The target is arsenate reductase (glutaredoxin) from Bacteroidota: MMIQILHNNRCSKSRCALQYLENEHIAHQVIPYLENPLNKEELRELINKLGITPEALVRKNEAVYKEHYQDKTFSDEEWISILTENPILIERPIVIKGNKAVIGRPLETVVELLKA

The starting binder is a nanobody, numbered sequentially along its chain: QVQLQESGGGLVQAGGSLRLSCAASGSTLSSYDIGWYRQAPGKEREFVAAIATDGTLFYADSVKGRFTISRDNAKNTVYLQMNSLKPEDTAVYYCAVEDEDDDGILYWGQGTQVTVSS

Computed backbone of the complex, before any changes:
């Protein structure tokens, strides 16, 4: 199964994960999720592979979160809608291998995924 | 309080070279990941290159092989050597101090214009 990475070049952790894949000569596909956002079904599948709640994927230091969503309670489906509409809120990098995925923070999570 | 000042921009013919400098006051640049970004008219600011505190280098695909980022700790300065310039490289170039924890930008420089004529 080809390795996929949701990558943001402005993110140092995301650059580190991508460079690791390149240095190890691991075949991979970059998913430009900010330019071509995931739809709800793709995001549900991703969250299932990650094994987390949708809220755990949310970047809470972003301006859009602080302005619109901070100190509010949302259901899992509402969070999925929010993340679909605001892809900058999705934590990154995310590395996907088959039916499993990890958030590459720290890089060791990516290393462990790729050993499995 | 960190203040960043870019210099070295200008007008150059396609195929030419420029070297950009980013000098800092108020902090030591070697303590931070430092990035170069650029913004062309009507476009979002995009990543160009970065140098991590441990010396690891990163480049956007569009500049790989043509641009080189480096750091001179004695001068507290980061450089971007730009070779084989293309009209598509025309932009305002910004240096930035990156936030390791938040993956955001702590400080932006003021920018320097690079214009590449055909």
């Amino acid at each position: 199964m080809m390795i996929q990475i949701l990558h943001n070049n402005r993110c140092s952790k995301s650059r580190c994960a991508l460079q690791y894949l390149e240095n190890e000569h691991i075949a991979h596909q970059v998913i430009p999720y900010l330019e071509n956002p995931l739809n709800k079904e793709e995001l549900r599948e991703l969250i299932n592979k990650l094994g987390i709640t949708p809220e755990a994927l949310v970047r809470k230091n972003e301006a859009v979160y602080k302005e619109h969503y901070q100190d509010k309670t949302f259901s899992d489906e509402e969070w999925i809608s929010i993340l679909t509409e605001n892809p900058i809120l999705i934590e990154r990098p995310i590395v996907i291998k088959g039916n499993k995925a990890v958030i590459g923070r720290p890089l060791e999570t990516v290393v462990e995924l790729l050993k499995a | 309080q960190v203040q960043l000042q870019e210099s070295g921009g200008g007008l150059v013919q396609a195929g030419g070279s420029l070297r950009l400098s980013c000098a800092a006051s108020g902090s030591t640049l070697s303590s931070y990941d430092i990035g170069w970004y650029r913004q062309a008219p009507g476009k979002e600011r995009e990543f160009v290159a970065a140098i991590a505190t441990d010396g690891t280098l990163f480049y956007a695909d569009s500049v790989k092989g043509r641009f080189t980022i480096s750091r001179d700790n004695a001068k507290n300065t980061v450089y971007l050597q730009m070779n084989s310039l293309k009209p598509e490289d025309t932009a305002v170039y910004y240096c930035a101090v990156e936030d390791e924890d938040d993956d955001g930008i702590l400080y932006w420089g003021q920018g320097t214009q690079v214009t590449v004529s055909s």

All structures and outcomes here are computed rather than measured, so every effect on binding is a prediction.

In the binder's CDR3, E100 makes a backbone hydrogen bond to target K13, so what does E100→P do? Computed binding is essentially unchanged, and the starting design remains the running best. The proline only grazes K13, suggesting that the bond matters little in this setting.

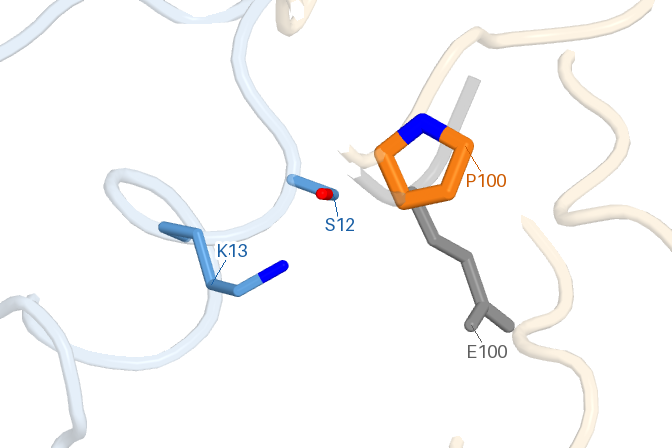
E100→P beside target S12 and K13, with the old side chain gray, the new one orange and target residues blue. Throughout, dashed lines are the polar contacts of just the one model drawn; only those that persist from model to model count as bonds in the text.

What about S31→D, at a CDR1 position with no stable target contact? The model sees no real difference, and the mutation is dropped. Aspartate finds no lasting partner either.

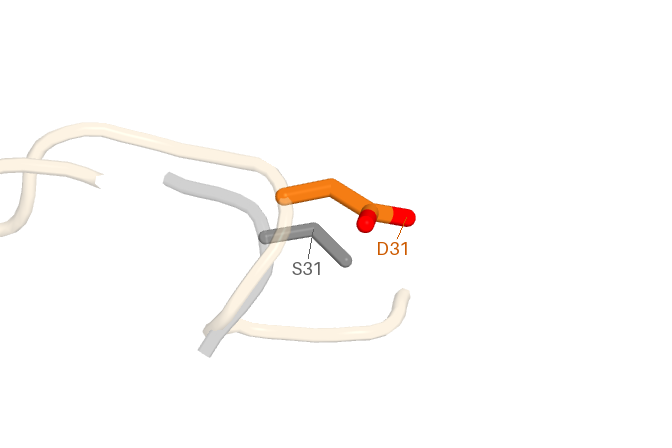
S31→D, with no target residue near enough to draw.

CDR3's D101 only brushes target R105, so does D101→E matter? Predicted affinity holds level, and the running best stands. Despite its extra length, glutamate still hardly reaches R105.

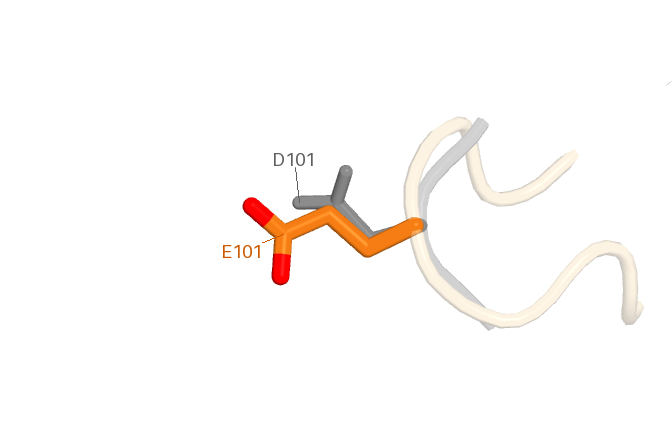
D101→E, with no target residue within drawing range.

CDR2's F58 rests against target R15, C16 and Q19. In CDR3, E98 forms a salt bridge with target R15, D102 hydrogen-bonds to target R59 and N61, and D103 touches target C11 and pairs with R105. How does F58→M + E98→D + D102→F + D103→N fare? It is a large predicted loss and is discarded. The model cannot place the binder reliably. Removing an aromatic ring and two negative charges from an arginine-rich site may be responsible, but no single mutation can be blamed.

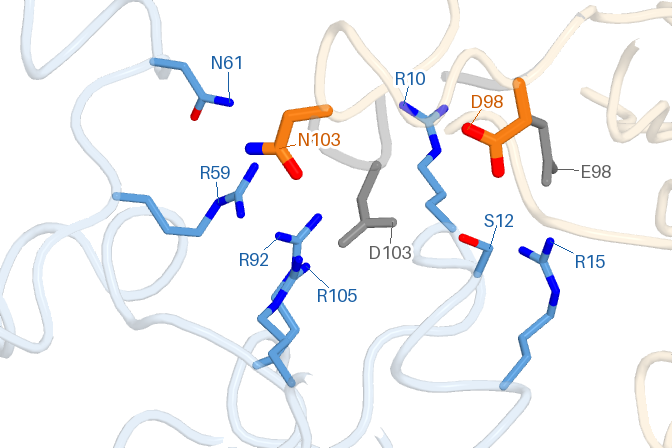
D103→N and E98→D overlaid on the earlier pose, near target residues including R15 and R105.

CDR2's A50 lightly touches target R15. What follows from A50→G + F58→I + E100→Q + D103→N, which also alters the binder's partners for target C16, K13 and R105? Computed binding falls steeply, and nothing is kept. No dependable pose emerges. This step and the previous one both replace binder F58 and D103, though neither isolates them.

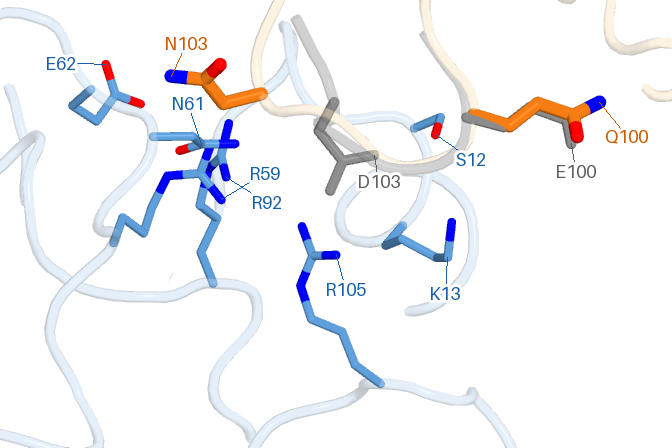
D103→N and E100→Q overlaid on the earlier pose, near target residues including K13 and R105.

What does A50→Y alone make of that light contact with target R15? The variant is far less likely to bind, by the model, so alanine stays. Its placement is uncertain, perhaps because a tyrosine ring has no room beside R15.

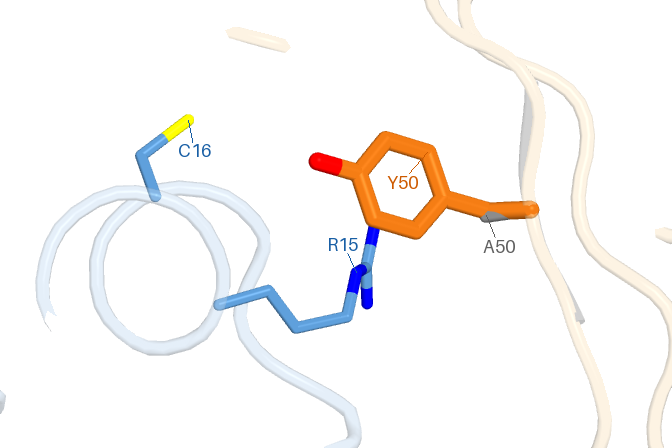
A50→Y overlaid on the earlier pose, with target R15 and C16.

CDR1's L29 and I34 have no stable target contact, while binder D101 grazes target R105 and D103 engages target C11 and R105. What is the effect of L29→I + I34→V + D101→E + D103→G? It is a predicted gain, and all four enter the running best. G103 makes a backbone-to-backbone hydrogen bond with target S12, and E101 a backbone hydrogen bond to target R105. Binder D33 and Y37 gain hydrogen bonds to target S12 and R15 respectively, and D102 trades its backbone bond to target R59 for a salt bridge. Glycine may let the loop settle closer, although the credit cannot be divided.

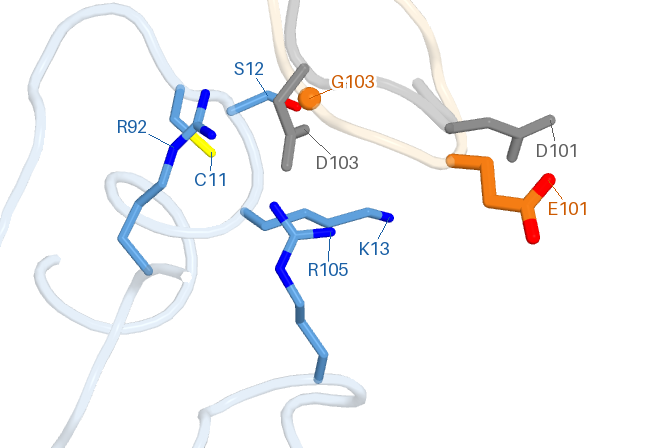
D103→G and D101→E, with target C11, S12, K13, R92 and R105.

Binder F58 and E98 both meet target R15, D102 holds target R59 and R105, and G103 bonds to target S12. Where does F58→L + E98→K + D102→S + G103→K lead? It is expected to reduce affinity sharply and is set aside. The model finds no convincing pose. Losing two acids and adding two lysines plausibly repels this positive surface, though the individual effects are unknown.

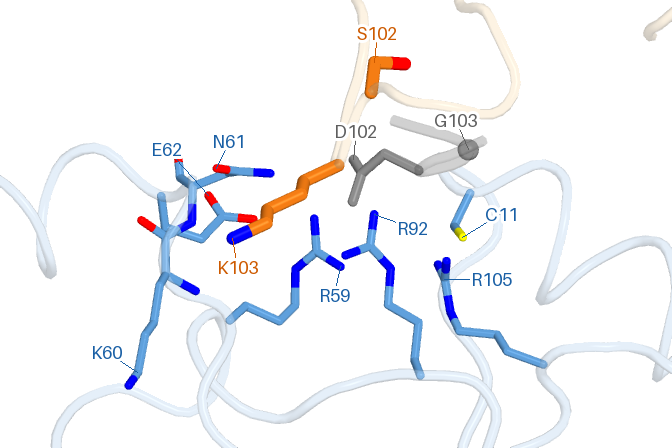
D102→S and G103→K overlaid on the earlier pose, near target residues including R59, R92 and R105.

With binder E101 making a backbone hydrogen bond to target R105, what does the reversal E101→D do? Computed binding stays about level, so E101 is retained. Aspartate makes the same bond, suggesting that the longer side chain was not essential to the earlier gain.

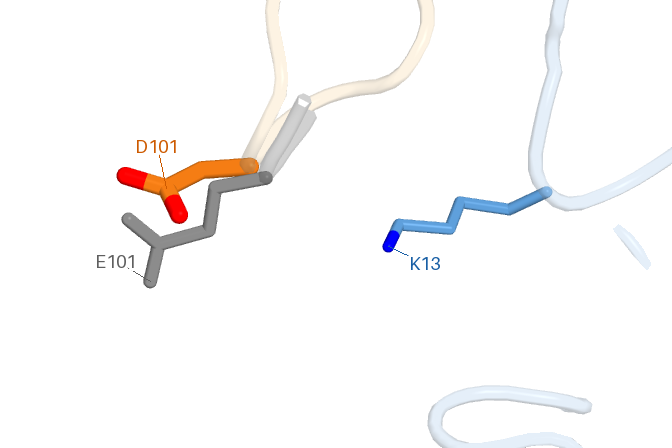
E101→D, with target K13.

Binder E100 still has its backbone hydrogen bond to target K13, so how does E100→P fare on the present running best? This time it is expected to help, and it is carried forward. Proline now preserves the bond. Its ring may stiffen a loop shape that the intervening mutations made available, which would explain why it was neutral before.

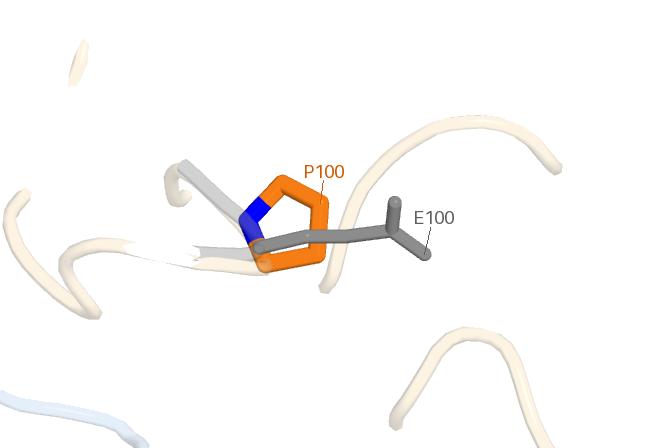
E100→P, with no target residue close enough to show.

CDR1's D33 sits against target S12 and hydrogen-bonds to it, so what comes of D33→S? Predicted affinity is much the same, and D33 stays. Serine only skims target S12 and R15, so the hydrogen bond appears dispensable.

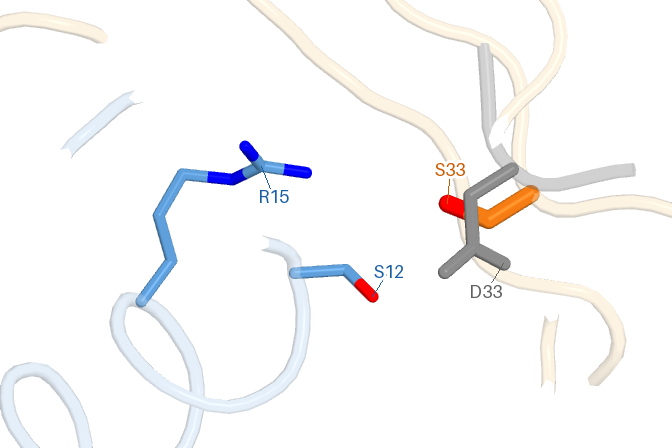
D33→S, with target S12 and R15.

How does A50→I play out, where the binder's alanine just reaches target R15? Computed binding drops heavily, and the mutation is rejected. No reliable pose is found. Since both isoleucine and tyrosine fare badly, this position probably has space only for a small side chain.

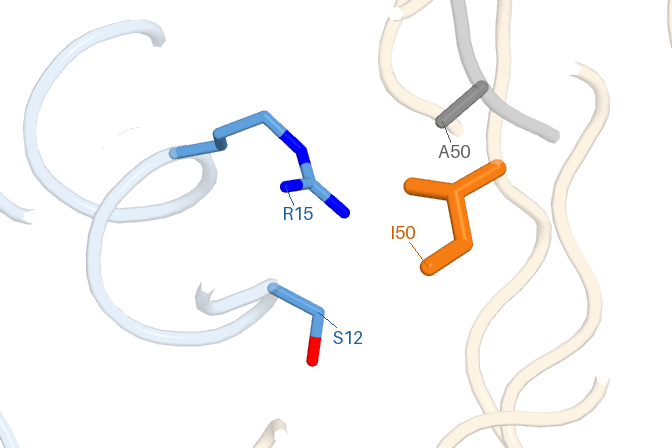
A50→I overlaid on the earlier pose, with target S12 and R15.

CDR3's I105 lies against target R10, so what does I105→H bring? It is expected to hurt and is not kept. Histidine has no stable target contact. Binder E98 gains contacts with target S12, but Y37, R45 and P100 lose their hydrogen bonds to target R15, R10 and K13 respectively, suggesting an unfavorable shift across the interface.

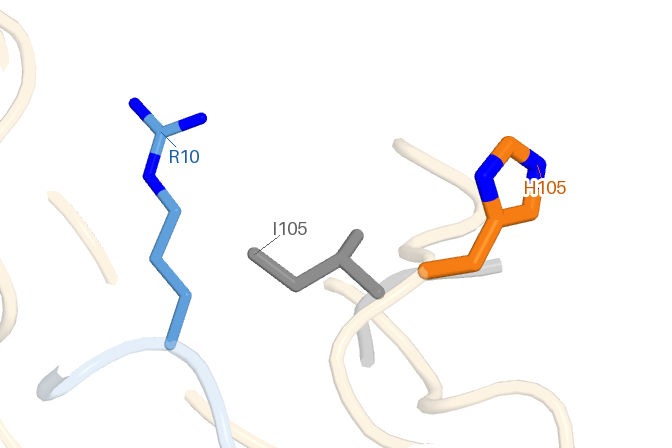
I105→H, with target R10.

And I105→P, at the same contact with target R10? This variant is more likely to bind, by the model, and becomes the running best. Proline hardly touches R10, and binder Y37 loses its bond to target R15, but D102 gains a salt bridge and a backbone hydrogen bond with target R92. The benefit seems indirect, with proline shaping the loop to position D102.

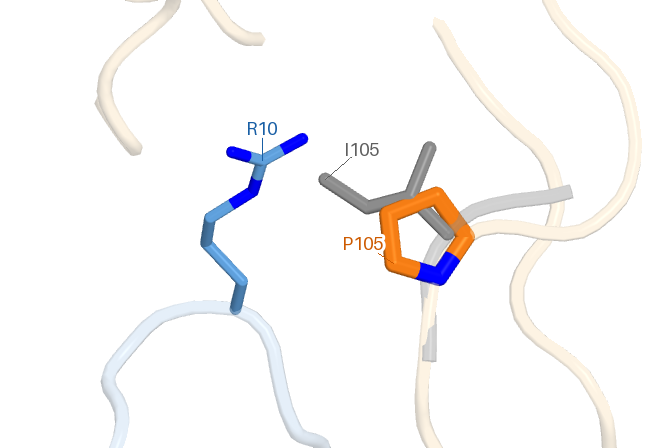
I105→P, with target R10.

Binder G103 pairs its backbone with that of target S12, so what happens with G103→I? A large predicted loss follows, and glycine stays. Isoleucine leans on target N61 instead, while binder P100 and E101 lose their backbone bonds and D102 its salt bridge to target R59. Binder K64 gains a salt bridge with target E22, but binder D61 brings a like charge near that same residue. The added bulk probably displaces the loop.

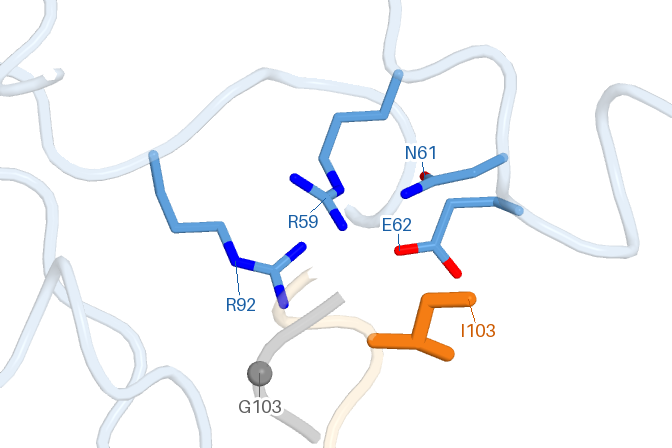
G103→I with the old binder overlaid on the new pose, beside target R59, N61, E62 and R92.

Binder P105 makes only glancing contact with target R10, so what does P105→T change? Computed binding goes far down, and proline is retained. Threonine touches R10 just as lightly, and binder Y37 regains its bond to target R15. However, D102 loses both links to target R92, and binder R45 comes near the similarly charged R10. This supports the idea that proline works through loop shape.

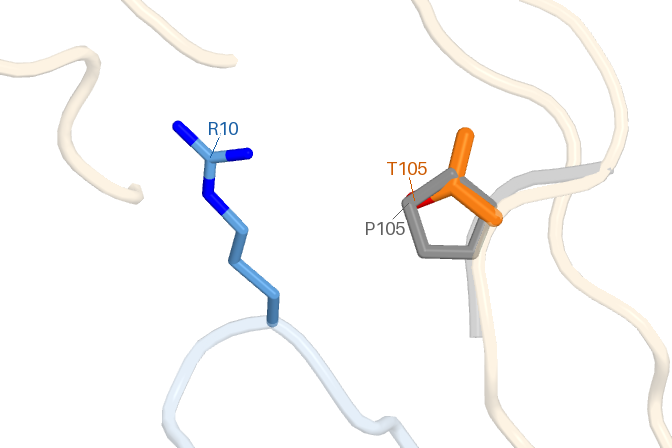
P105→T, with target R10.

Binder D102 forms salt bridges with target R59 and R92 and hydrogen bonds with N61, R92 and R105. What is the result of D102→Y? It is expected to reduce affinity greatly and is dropped. Tyrosine rests on target R59, hydrogen-bonds to E62 and keeps the backbone bond to R105. A neutral ring apparently cannot replace a carboxylate shared between two arginines.

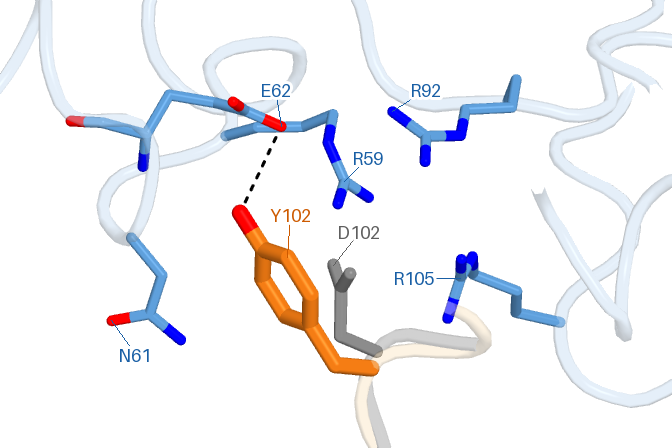
D102→Y, with target R59, N61, E62, R92 and R105.

The best design overall carries L29→I + I34→V + E100→P + D101→E + D103→G + I105→P. Its interface is modeled with confidence, and it is predicted to be far more likely to bind than the start: QVQLQESGGGLVQAGGSLRLSCAASGSTISSYDVGWYRQAPGKEREFVAAIATDGTLFYADSVKGRFTISRDNAKNTVYLQMNSLKPEDTAVYYCAVEDPEDGGPLYWGQGTQVTVSS

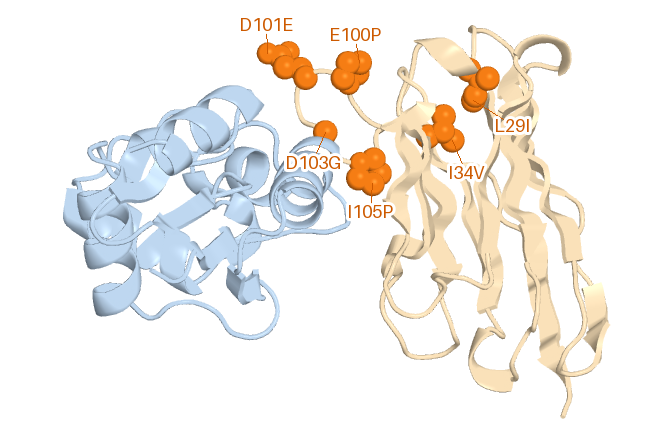
The final complex, with the target pale blue, the binder pale orange and side chains that differ from the start as orange spheres.

Against this target, the predictions favor well-placed acids on a suitably shaped CDR3. Binder D102 pairs with target R59 and R92, and E98 with target R15. Glycine at 103 allows a backbone bond to target S12, while prolines at 100 and 105 probably hold the loop in position. Position 101 accepts either acid for its backbone bond to target R105.

Outside CDR3, the modeled interface is largely aromatic: binder Y37 lies against target R10, F47 against target N9 and R15, and F58 against target R15, C16 and Q19, with L57 adding a backbone bond to target Q19. None of these is tested alone, nor is E98.

The predictions argue against bulk at binder positions 50 and 103, histidine or threonine at 105, and losing the charge at 102. Adding positive charge to CDR3 also looks unfavorable, though that evidence comes only from combined mutations.